# Mutations at the interface of an antibody Fv with ribosomal protein bS16

The target is small ribosomal subunit protein bS16 from the Microgenomates group. Its site is a mostly helical surface with an intervening loop, mixing leucines and alanines with charged residues.

Target sequence: MALRIKLSRIGRTNDPKYRIIVAEAKSKRNTKYVDKIGFYDPIPNPHVLTVNSEKLAYWLSKGAQLTEGTSKLLKKHAKATAISA

Starting Fv: VH: QVQLKESGPGLVAPSQSLSITCTVSGFSLTSYGVHWVRQPPGKGLEWLGVIFSKGILAYNSALMSRLSINRDNSKSQVFLKLNSLQTDDTAIYYCARGPPDLLWAMDYWGQGTLVTVSA VL: DIQMTQSPASLSASVGETVTITCRASENVYLILAWYQHKQGKSPQLLVYNTDYLAEGVPSRFSGSGSGTQFSLKINSLQPEDFGSYYCQHNNAMPFTFGGGTKLEIK

Structure prediction before any mutation:
């Protein structure tokens, strides 16, 4: 099936936090996921970004595709994608 | 400095297996992934597969029934094996380093090794 | 699999000209796209990654742009050393497919 690696909002109003999740492309936004691979908190300075690079590699190897939000986040914070190694 | 070098058999008969060794220096295979890419004569680049720093493998689906990638981290070597060779497997074969932060680019490439599949 | 279609397939230009090579993806690859230069007799060399980040040591006359399904590599003020083939590659999903290539010949 078509899997996506996307951001799922989990924070309250005015306190946004995100999981980086693997989910089916057709599913409604953020209610179901196959796996969690990271976390992003844009509020602190510096921002908190955690990505499990092993899980990212695994799901890419299974045909998952990055989404716009995830690709922008990873591009902006390219060095952080290696921190779980 | 980062280097990769492919070593292959040159000439191989159809139906046999191809084995190529990529020897790397200047970085650890436990920190970087290694990709394999080939270029048939007169054609473009074709991505073959990757072994990631943690050992996760992925292959081009068109070739995955015949293709395997392995490594020996202590020898700084990555191995490509392609079974059941056909003449259209003739190509220059490259190994290339993938970055640890998944910048999704191959920043260092080997010089390539020509493999000719001919009776 | 995501298909990458490059245009033009070949192109001739004079030293000092500005050229643009394009790459179209069959599916949205968002921002995860790289450009490589492949000169005859040499190995490929990374020019641009993540759409518009210039690789180390690459001259500033090279630039990338685009998003989604359409991407461009621009070469300002062509130099004799810029002849060769250029390839785009997406890394948004496996397999990480290349475009068919663009051969750039300097008049």
């Amino acid at each position: 099936m078509a899997l996506r690696i996307k951001l799922s909002r989990i924070g309250r109003t005015n306190d946004p936090k995100y999981r980086i999740i693997v989910a089916e492309a057709k599913s409604k936004r953020n209610t179901k996921y196959v796996d969690k691979i990271g976390f992003y908190d844009p509020i602190p300075n510096p921002h908190v970004l955690t990505v499990n690079s092993e899980k990212l590699a695994y799901w890419l190897s299974k045909g998952a595709q990055l989404t716009e939000g995830t690709s922008k986040l990873l591009k902006k914070h390219a060095k952080a994608t290696a921190i779980s190694a | 400095q980062v280097q990769l070098k492919e070593s292959g058999p040159g000439l191989v008969a159809p139906s046999q297996s191809l084995s190529i060794t990529c020897t790397v220096s200047g970085f650890s295979l436990t920190s970087y992934g290694v990709h394999w890419v080939r270029q048939p004569p007169g054609k473009g680049l074709e991505w073959l597969g990757v072994i990631f720093s943690k050992g996760i493998l992925a292959y081009n689906s068109a070739l995955m029934s015949r293709l395997s990638i392995n490594r020996d981290n202590s020898k700084s070597q990555v191995f490509l094996k392609l079974n059941s060779l056909q003449t259209d497997d003739t190509a220059i074969y490259y190994c290339a380093r993938g970055p640890p932060d998944l910048l999704w680019a191959m920043d260092y490439w080997g010089q390539g090794t020509l493999v000719t599949v001919s009776a | 699999d995501i298909q990458m279609t490059q245009s033009p397939a070949s192109l001739s230009a004079s030293v000092g000209e500005t050229v643009t090579i394009t790459c179209r993806a069959s599916e949205n690859v968002y921002l995860i796209l790289a450009w490589y230069q492949h000169k005859q007799g040499k190995s490929p060399q990374l020019l641009v990654y993540n759409t518009d980040y210039l690789a180390e040591g690459v001259p500033s006359r090279f630039s990338g742009s685009g998003s989604g399904t359409q991407f461009s590599l621009k070469i300002n003020s062509l130099q004799p050393e810029d002849f060769g083939s250029y390839y785009c590659q997406h890394n948004n999903a496996m397999p990480f497919t290349f475009g068919g290539g663009t051969k750039l010949e300097i008049k």

Numbering runs sequentially along each chain, without an antibody numbering scheme. All structures and effects come from comparing computed models, and none is measured. Each design is built on and compared with the incumbent, the best design so far.

## Heavy-chain I56K and D101L

Together, heavy-chain I56K and D101L are predicted to impair binding severely. Originally, I56 in CDR-H2 lies against target E54, A57 and Y58, and D101 in CDR-H3 against target K79 and T81. The mutations add one charge and remove another, but no reliable pose emerges to show which matters.

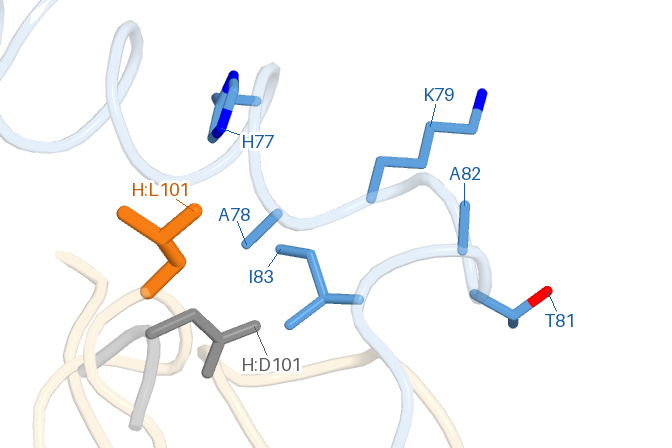
Heavy-chain D101L with target H77, A78, K79, T81, A82 and I83, showing the old side chain in gray, the new in orange and the target residues in blue. Each close-up shows one of several predicted models, with close polar atoms joined by dashes; the text counts only contacts that most of the models share.

## Light-chain Y49L

Light-chain Y49L is predicted to impair binding. This framework tyrosine has no consistent target contact, and the mutant cannot be placed with confidence, so the contacts leave the loss unexplained.

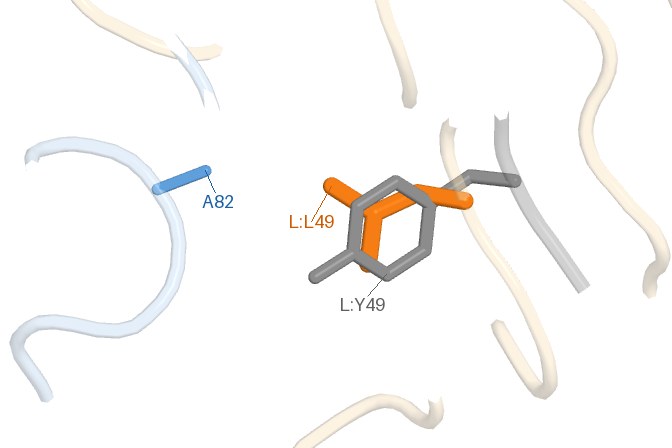
Light-chain Y49L with target A82.

## Heavy-chain I56R and L102V, light-chain D52N

Combining heavy-chain I56R and L102V with light-chain D52N is predicted to impair binding greatly. In the incumbent, I56 meets target E54, A57 and Y58, L102 in CDR-H3 touches target L56, and D52 in CDR-L2 forms a salt bridge with target K75. Neutral asparagine cannot keep that charge pairing, although the mutant's uncertain pose leaves the cause open.

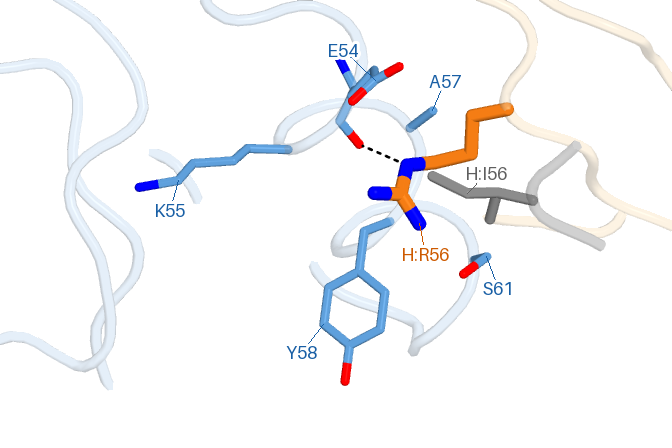
Heavy-chain I56R with target E54, K55, A57, Y58 and S61.

## Heavy-chain W104F, light-chain I32Q and D52W

A large predicted impairment follows heavy-chain W104F with light-chain I32Q and D52W. Beforehand, W104 in CDR-H3 rests on target L56, I32 in CDR-L1 meets target S71, and D52 pairs with target K75. No dependable complex is obtained; the smaller ring, added polarity or lost charge could each contribute.

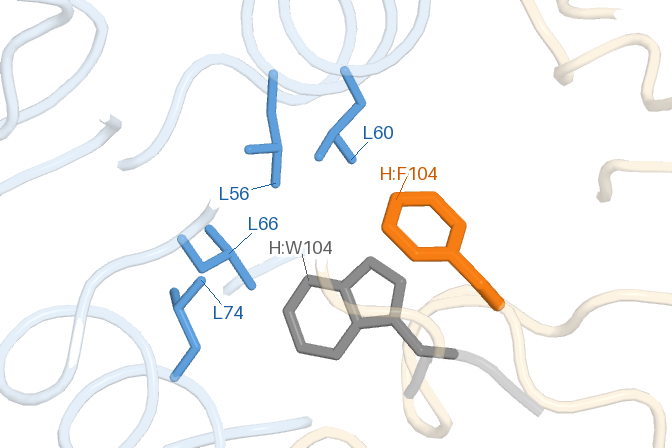
Heavy-chain W104F, overlaid on the earlier design's pose, with target L56, L60, L66 and L74.

## Heavy-chain P100S, light-chain L31G and Y53W

The design carrying heavy-chain P100S and light-chain L31G and Y53W is predicted to impair binding sharply. P100 in CDR-H3 has no stable contact, whereas L31 in CDR-L1 lies against target K72 and K75, and Y53 in CDR-L2 hydrogen-bonds to the target K75 backbone. The new pose is unresolved. Losing proline and introducing glycine may loosen the loops, and tryptophan lacks tyrosine's hydroxyl.

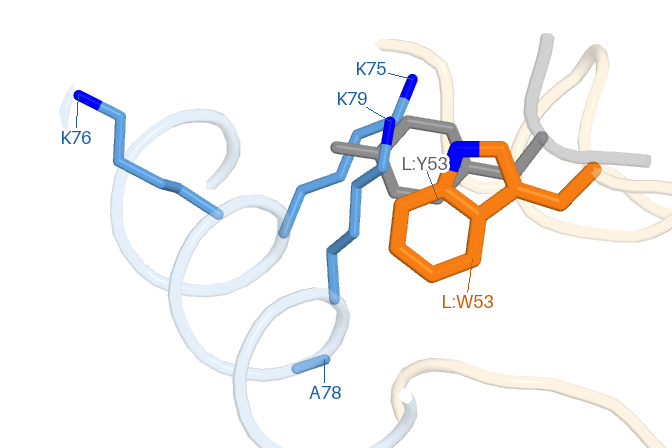
Light-chain Y53W with target K75, K76, A78 and K79.

## Light-chain L31V

Light-chain L31V is predicted to improve binding, and this design becomes the incumbent. Valine keeps leucine's contacts with target K72 and K75 and adds packing and a backbone hydrogen bond to target S71. Light-chain Y30 also reaches that serine, while light-chain N92 loses a hydrogen bond to the target L66 backbone. The shorter side chain plausibly lets CDR-L1 settle closer to the helix.

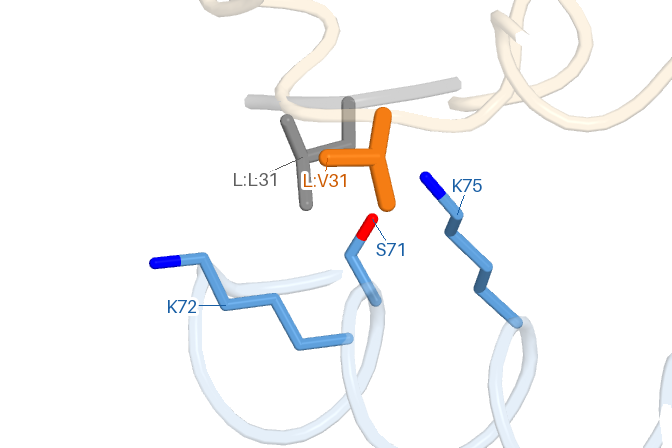
Light-chain L31V with target S71, K72 and K75.

## Heavy-chain F52G, light-chain E27D

Pairing heavy-chain F52G with light-chain E27D is predicted to impair binding. Glycine gives up the contact between the CDR-H2 phenyl ring and target A57, and light-chain Y30 loses target S71. Either acid at position 27 in CDR-L1 only grazes target Q65, making the missing ring the likelier, though unisolated, cause.

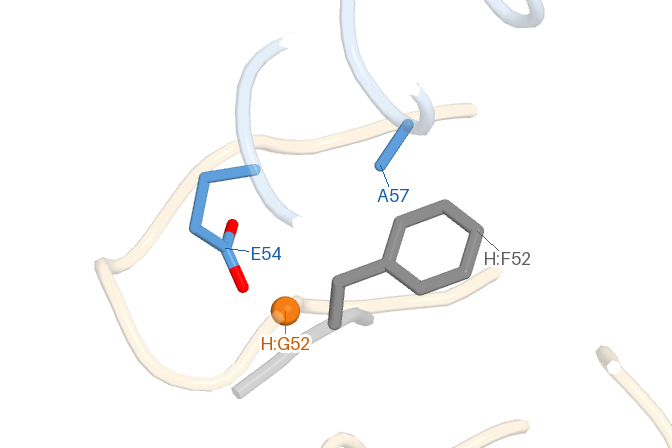
Heavy-chain F52G with target E54 and A57.

## Light-chain Y49L on the L31V background

On this incumbent, light-chain Y49L is predicted to impair binding again. Tyrosine brushes target A82, whereas leucine makes no lasting contact. So marginal a difference explains little of the result.

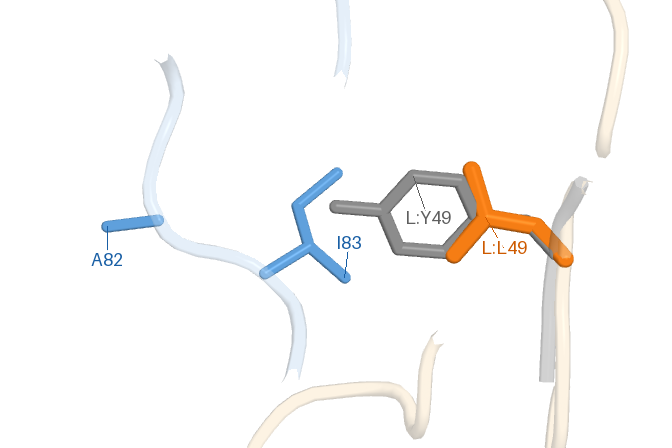
Light-chain Y49L with target A82 and I83.

## Light-chain N50Q and D52E

Light-chain N50Q and D52E are jointly predicted to impair binding strongly. Both CDR-L2 side chains grow by one methylene. E52 retains the salt bridge to target K75, and Q50 still touches that lysine but loses the backbone hydrogen bond to it. New contacts from light-chain E27 to target Q65 and light-chain I32 to target L66 do not compensate, suggesting that geometry around the lysine matters alongside charge.

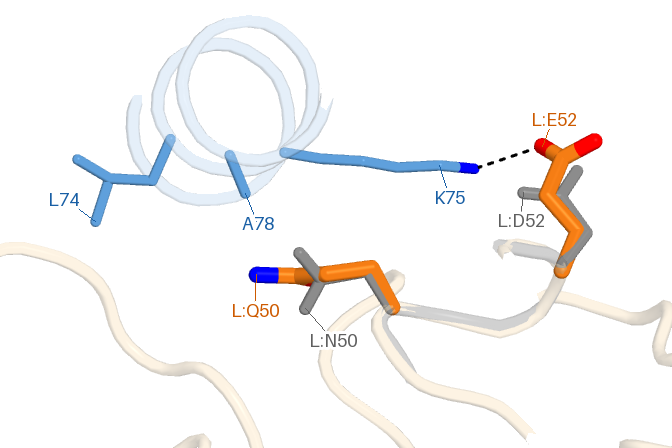
Light-chain N50Q and D52E with target L74, K75 and A78.

## Heavy-chain W104N, light-chain Y30F and N91D

Predicted binding is impaired by heavy-chain W104N with light-chain Y30F and N91D. Tryptophan covers target L56 and L60, while asparagine merely skims target A78. F30 in CDR-L1 preserves the contacts with target T67, E68 and S71, and position 91 in CDR-L3 stays at the fringe of target L66. Lost hydrophobic packing is the most evident candidate explanation.

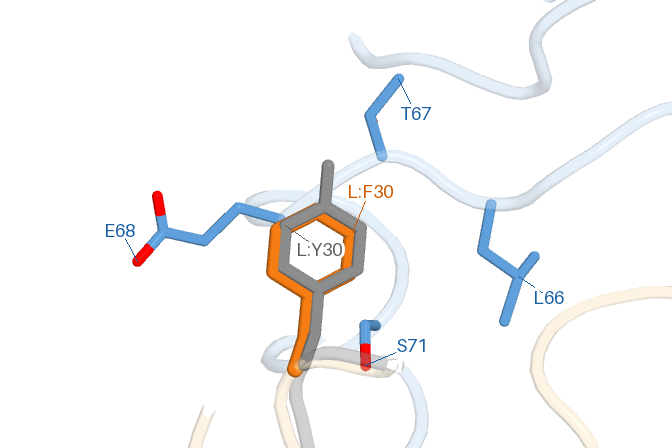
Light-chain Y30F with target L66, T67, E68 and S71.

## Heavy-chain I56Y, light-chain Y53E and N92E

Heavy-chain I56Y with light-chain Y53E and N92E is predicted to impair binding severely. In the incumbent, I56 contacts target E54, A57 and Y58, Y53 engages target K75 and K79, and N92 in CDR-L3 shares a backbone-to-backbone hydrogen bond with target L66. These regions change at once and no trustworthy pose results, so the effects cannot be separated.

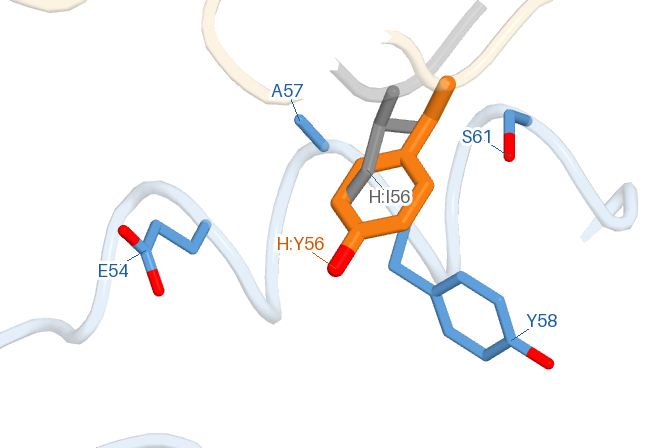
Heavy-chain I56Y with target E54, A57, Y58 and S61.

## Heavy-chain P99D, light-chain Y53D and M94L

Heavy-chain P99D with light-chain Y53D and M94L is predicted to improve binding, and all three are carried forward. D53 trades tyrosine's hydrogen bond to the target K75 backbone for salt bridges with target K75 and K79. L94 in CDR-L3 keeps methionine's contacts with target L60 and S61, while position 99 in CDR-H3 has no persistent contact before or after.

Elsewhere, heavy-chain L103 shifts from target A78 to L74, and heavy-chain I56 and A58 lose target E54 and S61, respectively. An acid suits the paired lysines, but this design cannot assign the gain to any one mutation.

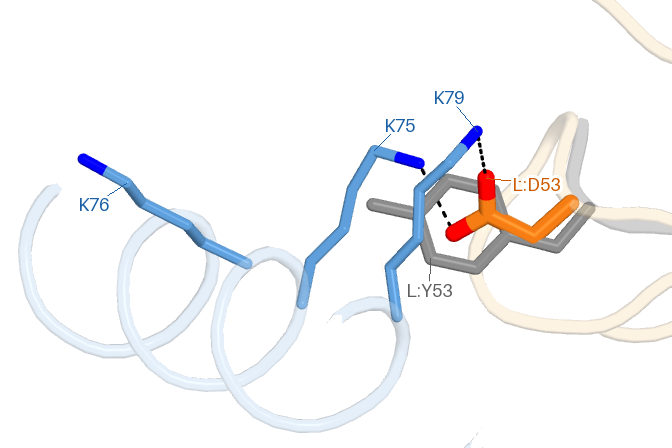
Light-chain Y53D with target K75, K76 and K79.

## Heavy-chain W104Y, light-chain D53W

Introducing heavy-chain W104Y and light-chain D53W is predicted to impair binding greatly. W104 sits against target L56, A57 and L60, whereas tyrosine scarcely reaches target S53 and A57. W53 spreads across target K75, K76, A78 and K79 but forms no salt bridges. Its broader contact apparently cannot offset what the two mutations remove.

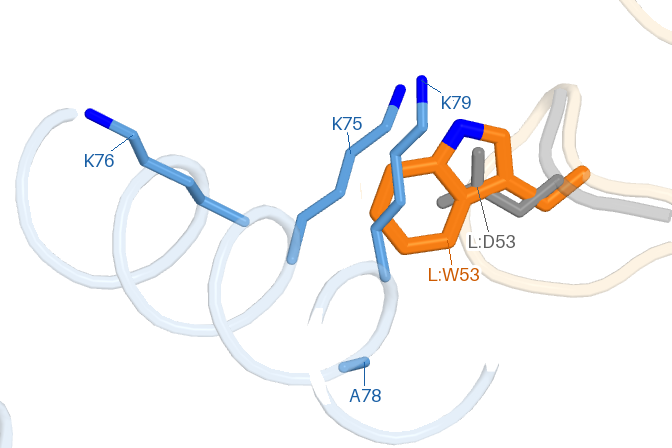
Light-chain D53W with target K75, K76, A78 and K79.

## Light-chain N50H

Light-chain N50H leaves predicted binding essentially unchanged and is not retained. Histidine reproduces asparagine's packing and backbone hydrogen bond with target K75, and heavy-chain L103 gains contact with target L66. Preserving that bond may be why the ring is tolerated.

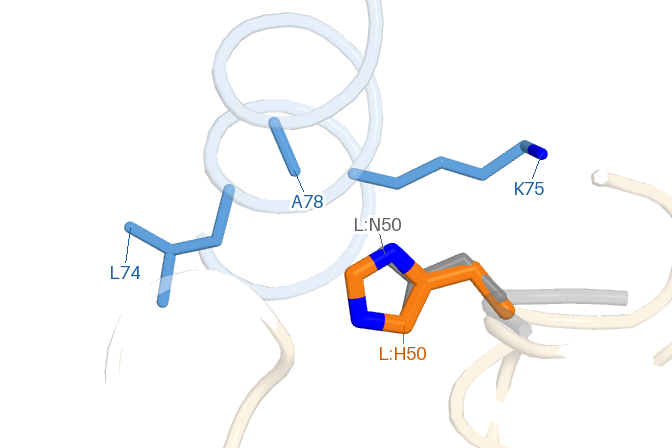
Light-chain N50H with target L74, K75 and A78.

## Light-chain D53Y

The reversion light-chain D53Y is predicted to be about neutral, so D53 stays. The salt bridges give way to packing against target K75 and K79 and a hydrogen bond to the former's backbone. These arrangements appear comparable, which suggests that the earlier gain does not rest on Y53D alone.

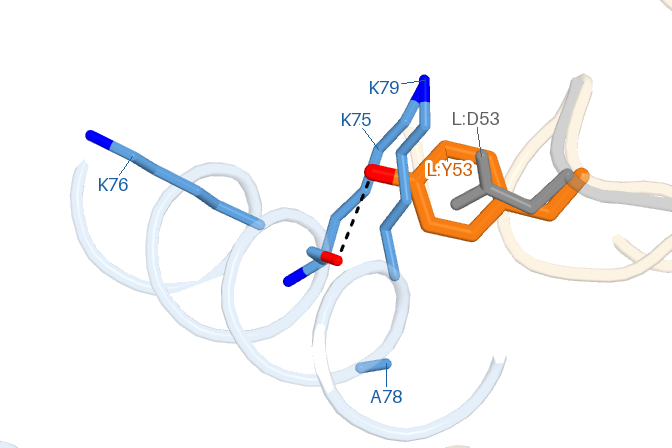
Light-chain D53Y with target K75, K76, A78 and K79.

## Light-chain Y49L and N91Q

Together, light-chain Y49L and N91Q are predicted to improve binding, and both enter the incumbent. Y49 lightly touches target A78, K79 and A82, and L49 only the first of these. Position 91 remains peripheral to target L66, while heavy-chain L102 gains packing against target A78.

These contacts explain little. Because Y49L alone is unfavorable in earlier designs, the gain may depend on N91Q, on the pairing, or on the mutations acquired since.

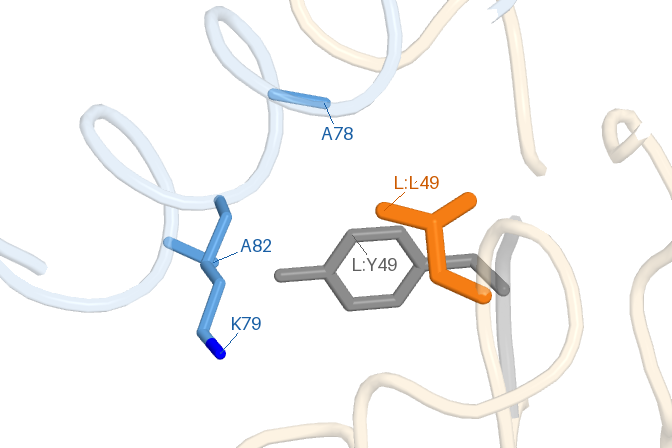
Light-chain Y49L with target A78, K79 and A82.

## Light-chain N50D and A93H

Light-chain N50D with A93H is predicted to impair binding sharply. In the incumbent, N50 hydrogen-bonds to target K75, and A93 in CDR-L3 lies against target Q65. The mutant has no well-defined pose. Another acid beside light-chain D52 and D53 may cause repulsion, or histidine may crowd the target loop.

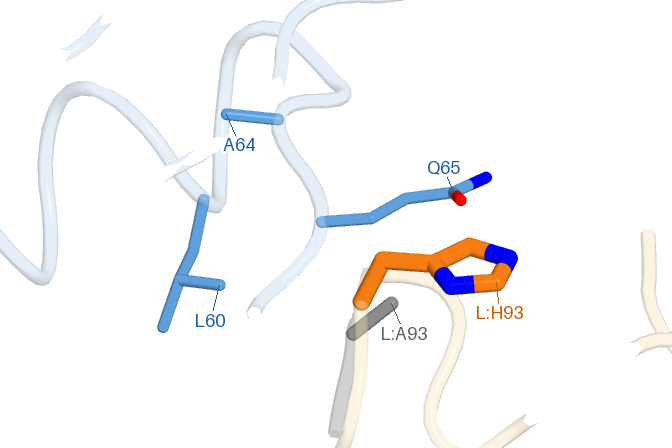
Light-chain A93H with target L60, A64 and Q65.

## Heavy-chain I56W

Heavy-chain I56W makes no appreciable difference to predicted binding, and the incumbent stands. Tryptophan keeps isoleucine's contacts with target A57 and Y58 and adds target E54. The position seems to accommodate a large ring without benefiting from it.

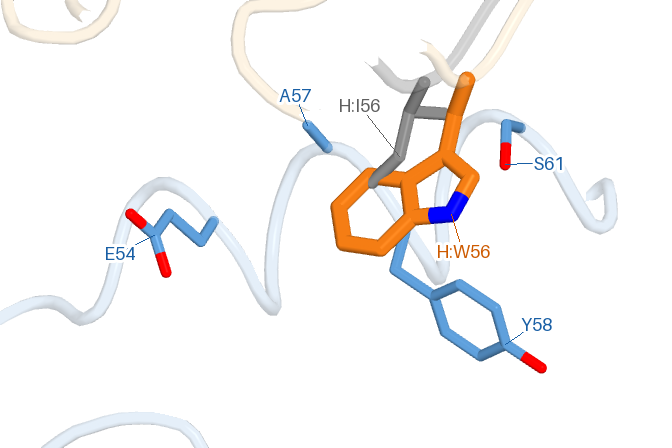
Heavy-chain I56W with target E54, A57, Y58 and S61.

## Heavy-chain P99D with light-chain L31V, Y49L, Y53D, N91Q and M94L

The best design overall carries these six mutations. It is predicted to bind far better than the starting Fv, and its interface is modelled with confidence.

Final Fv: VH: QVQLKESGPGLVAPSQSLSITCTVSGFSLTSYGVHWVRQPPGKGLEWLGVIFSKGILAYNSALMSRLSINRDNSKSQVFLKLNSLQTDDTAIYYCARGDPDLLWAMDYWGQGTLVTVSA VL: DIQMTQSPASLSASVGETVTITCRASENVYVILAWYQHKQGKSPQLLVLNTDDLAEGVPSRFSGSGSGTQFSLKINSLQPEDFGSYYCQHQNALPFTFGGGTKLEIK

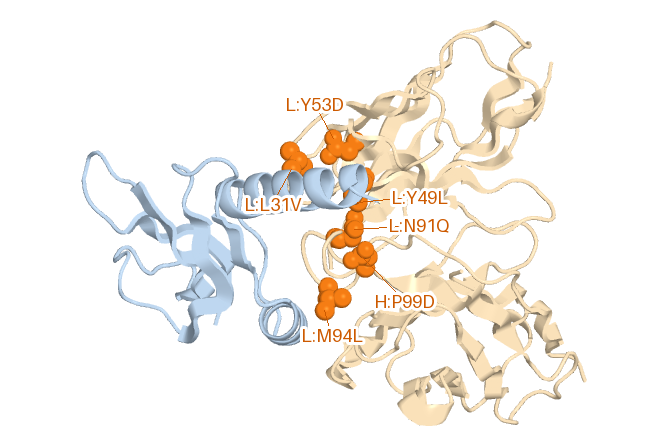
The whole final complex, with the target pale blue, the binder pale orange and side chains that differ from the start as orange spheres.

## What the predictions favor against bS16

Around target K75 and K79, the predictions favor closely fitted polar residues on the light chain: asparagine or histidine at 50, aspartate at 52, and aspartate or tyrosine at 53. Nearby, compact light-chain V31 suits target S71, with an aromatic residue at light-chain 30 alongside. Light-chain N92 and small A93 meet the target loop at Q65 and L66.

The patch around target L56, A57 and L60 favors hydrophobic partners: heavy-chain W104 and F52, isoleucine or tryptophan at heavy-chain 56, and light-chain L94. Heavy-chain L102 and L103 extend this nonpolar contact to target A78 and L74.

The predictions argue against shrinking heavy-chain W104 or F52, placing a positive charge at heavy-chain 56, replacing light-chain D52, or putting glutamine or aspartate at light-chain 50. Each of these cautions comes from designs with several mutations and is therefore provisional. Light-chain Y49L appears in an improved design only alongside N91Q, so it is best judged in combination.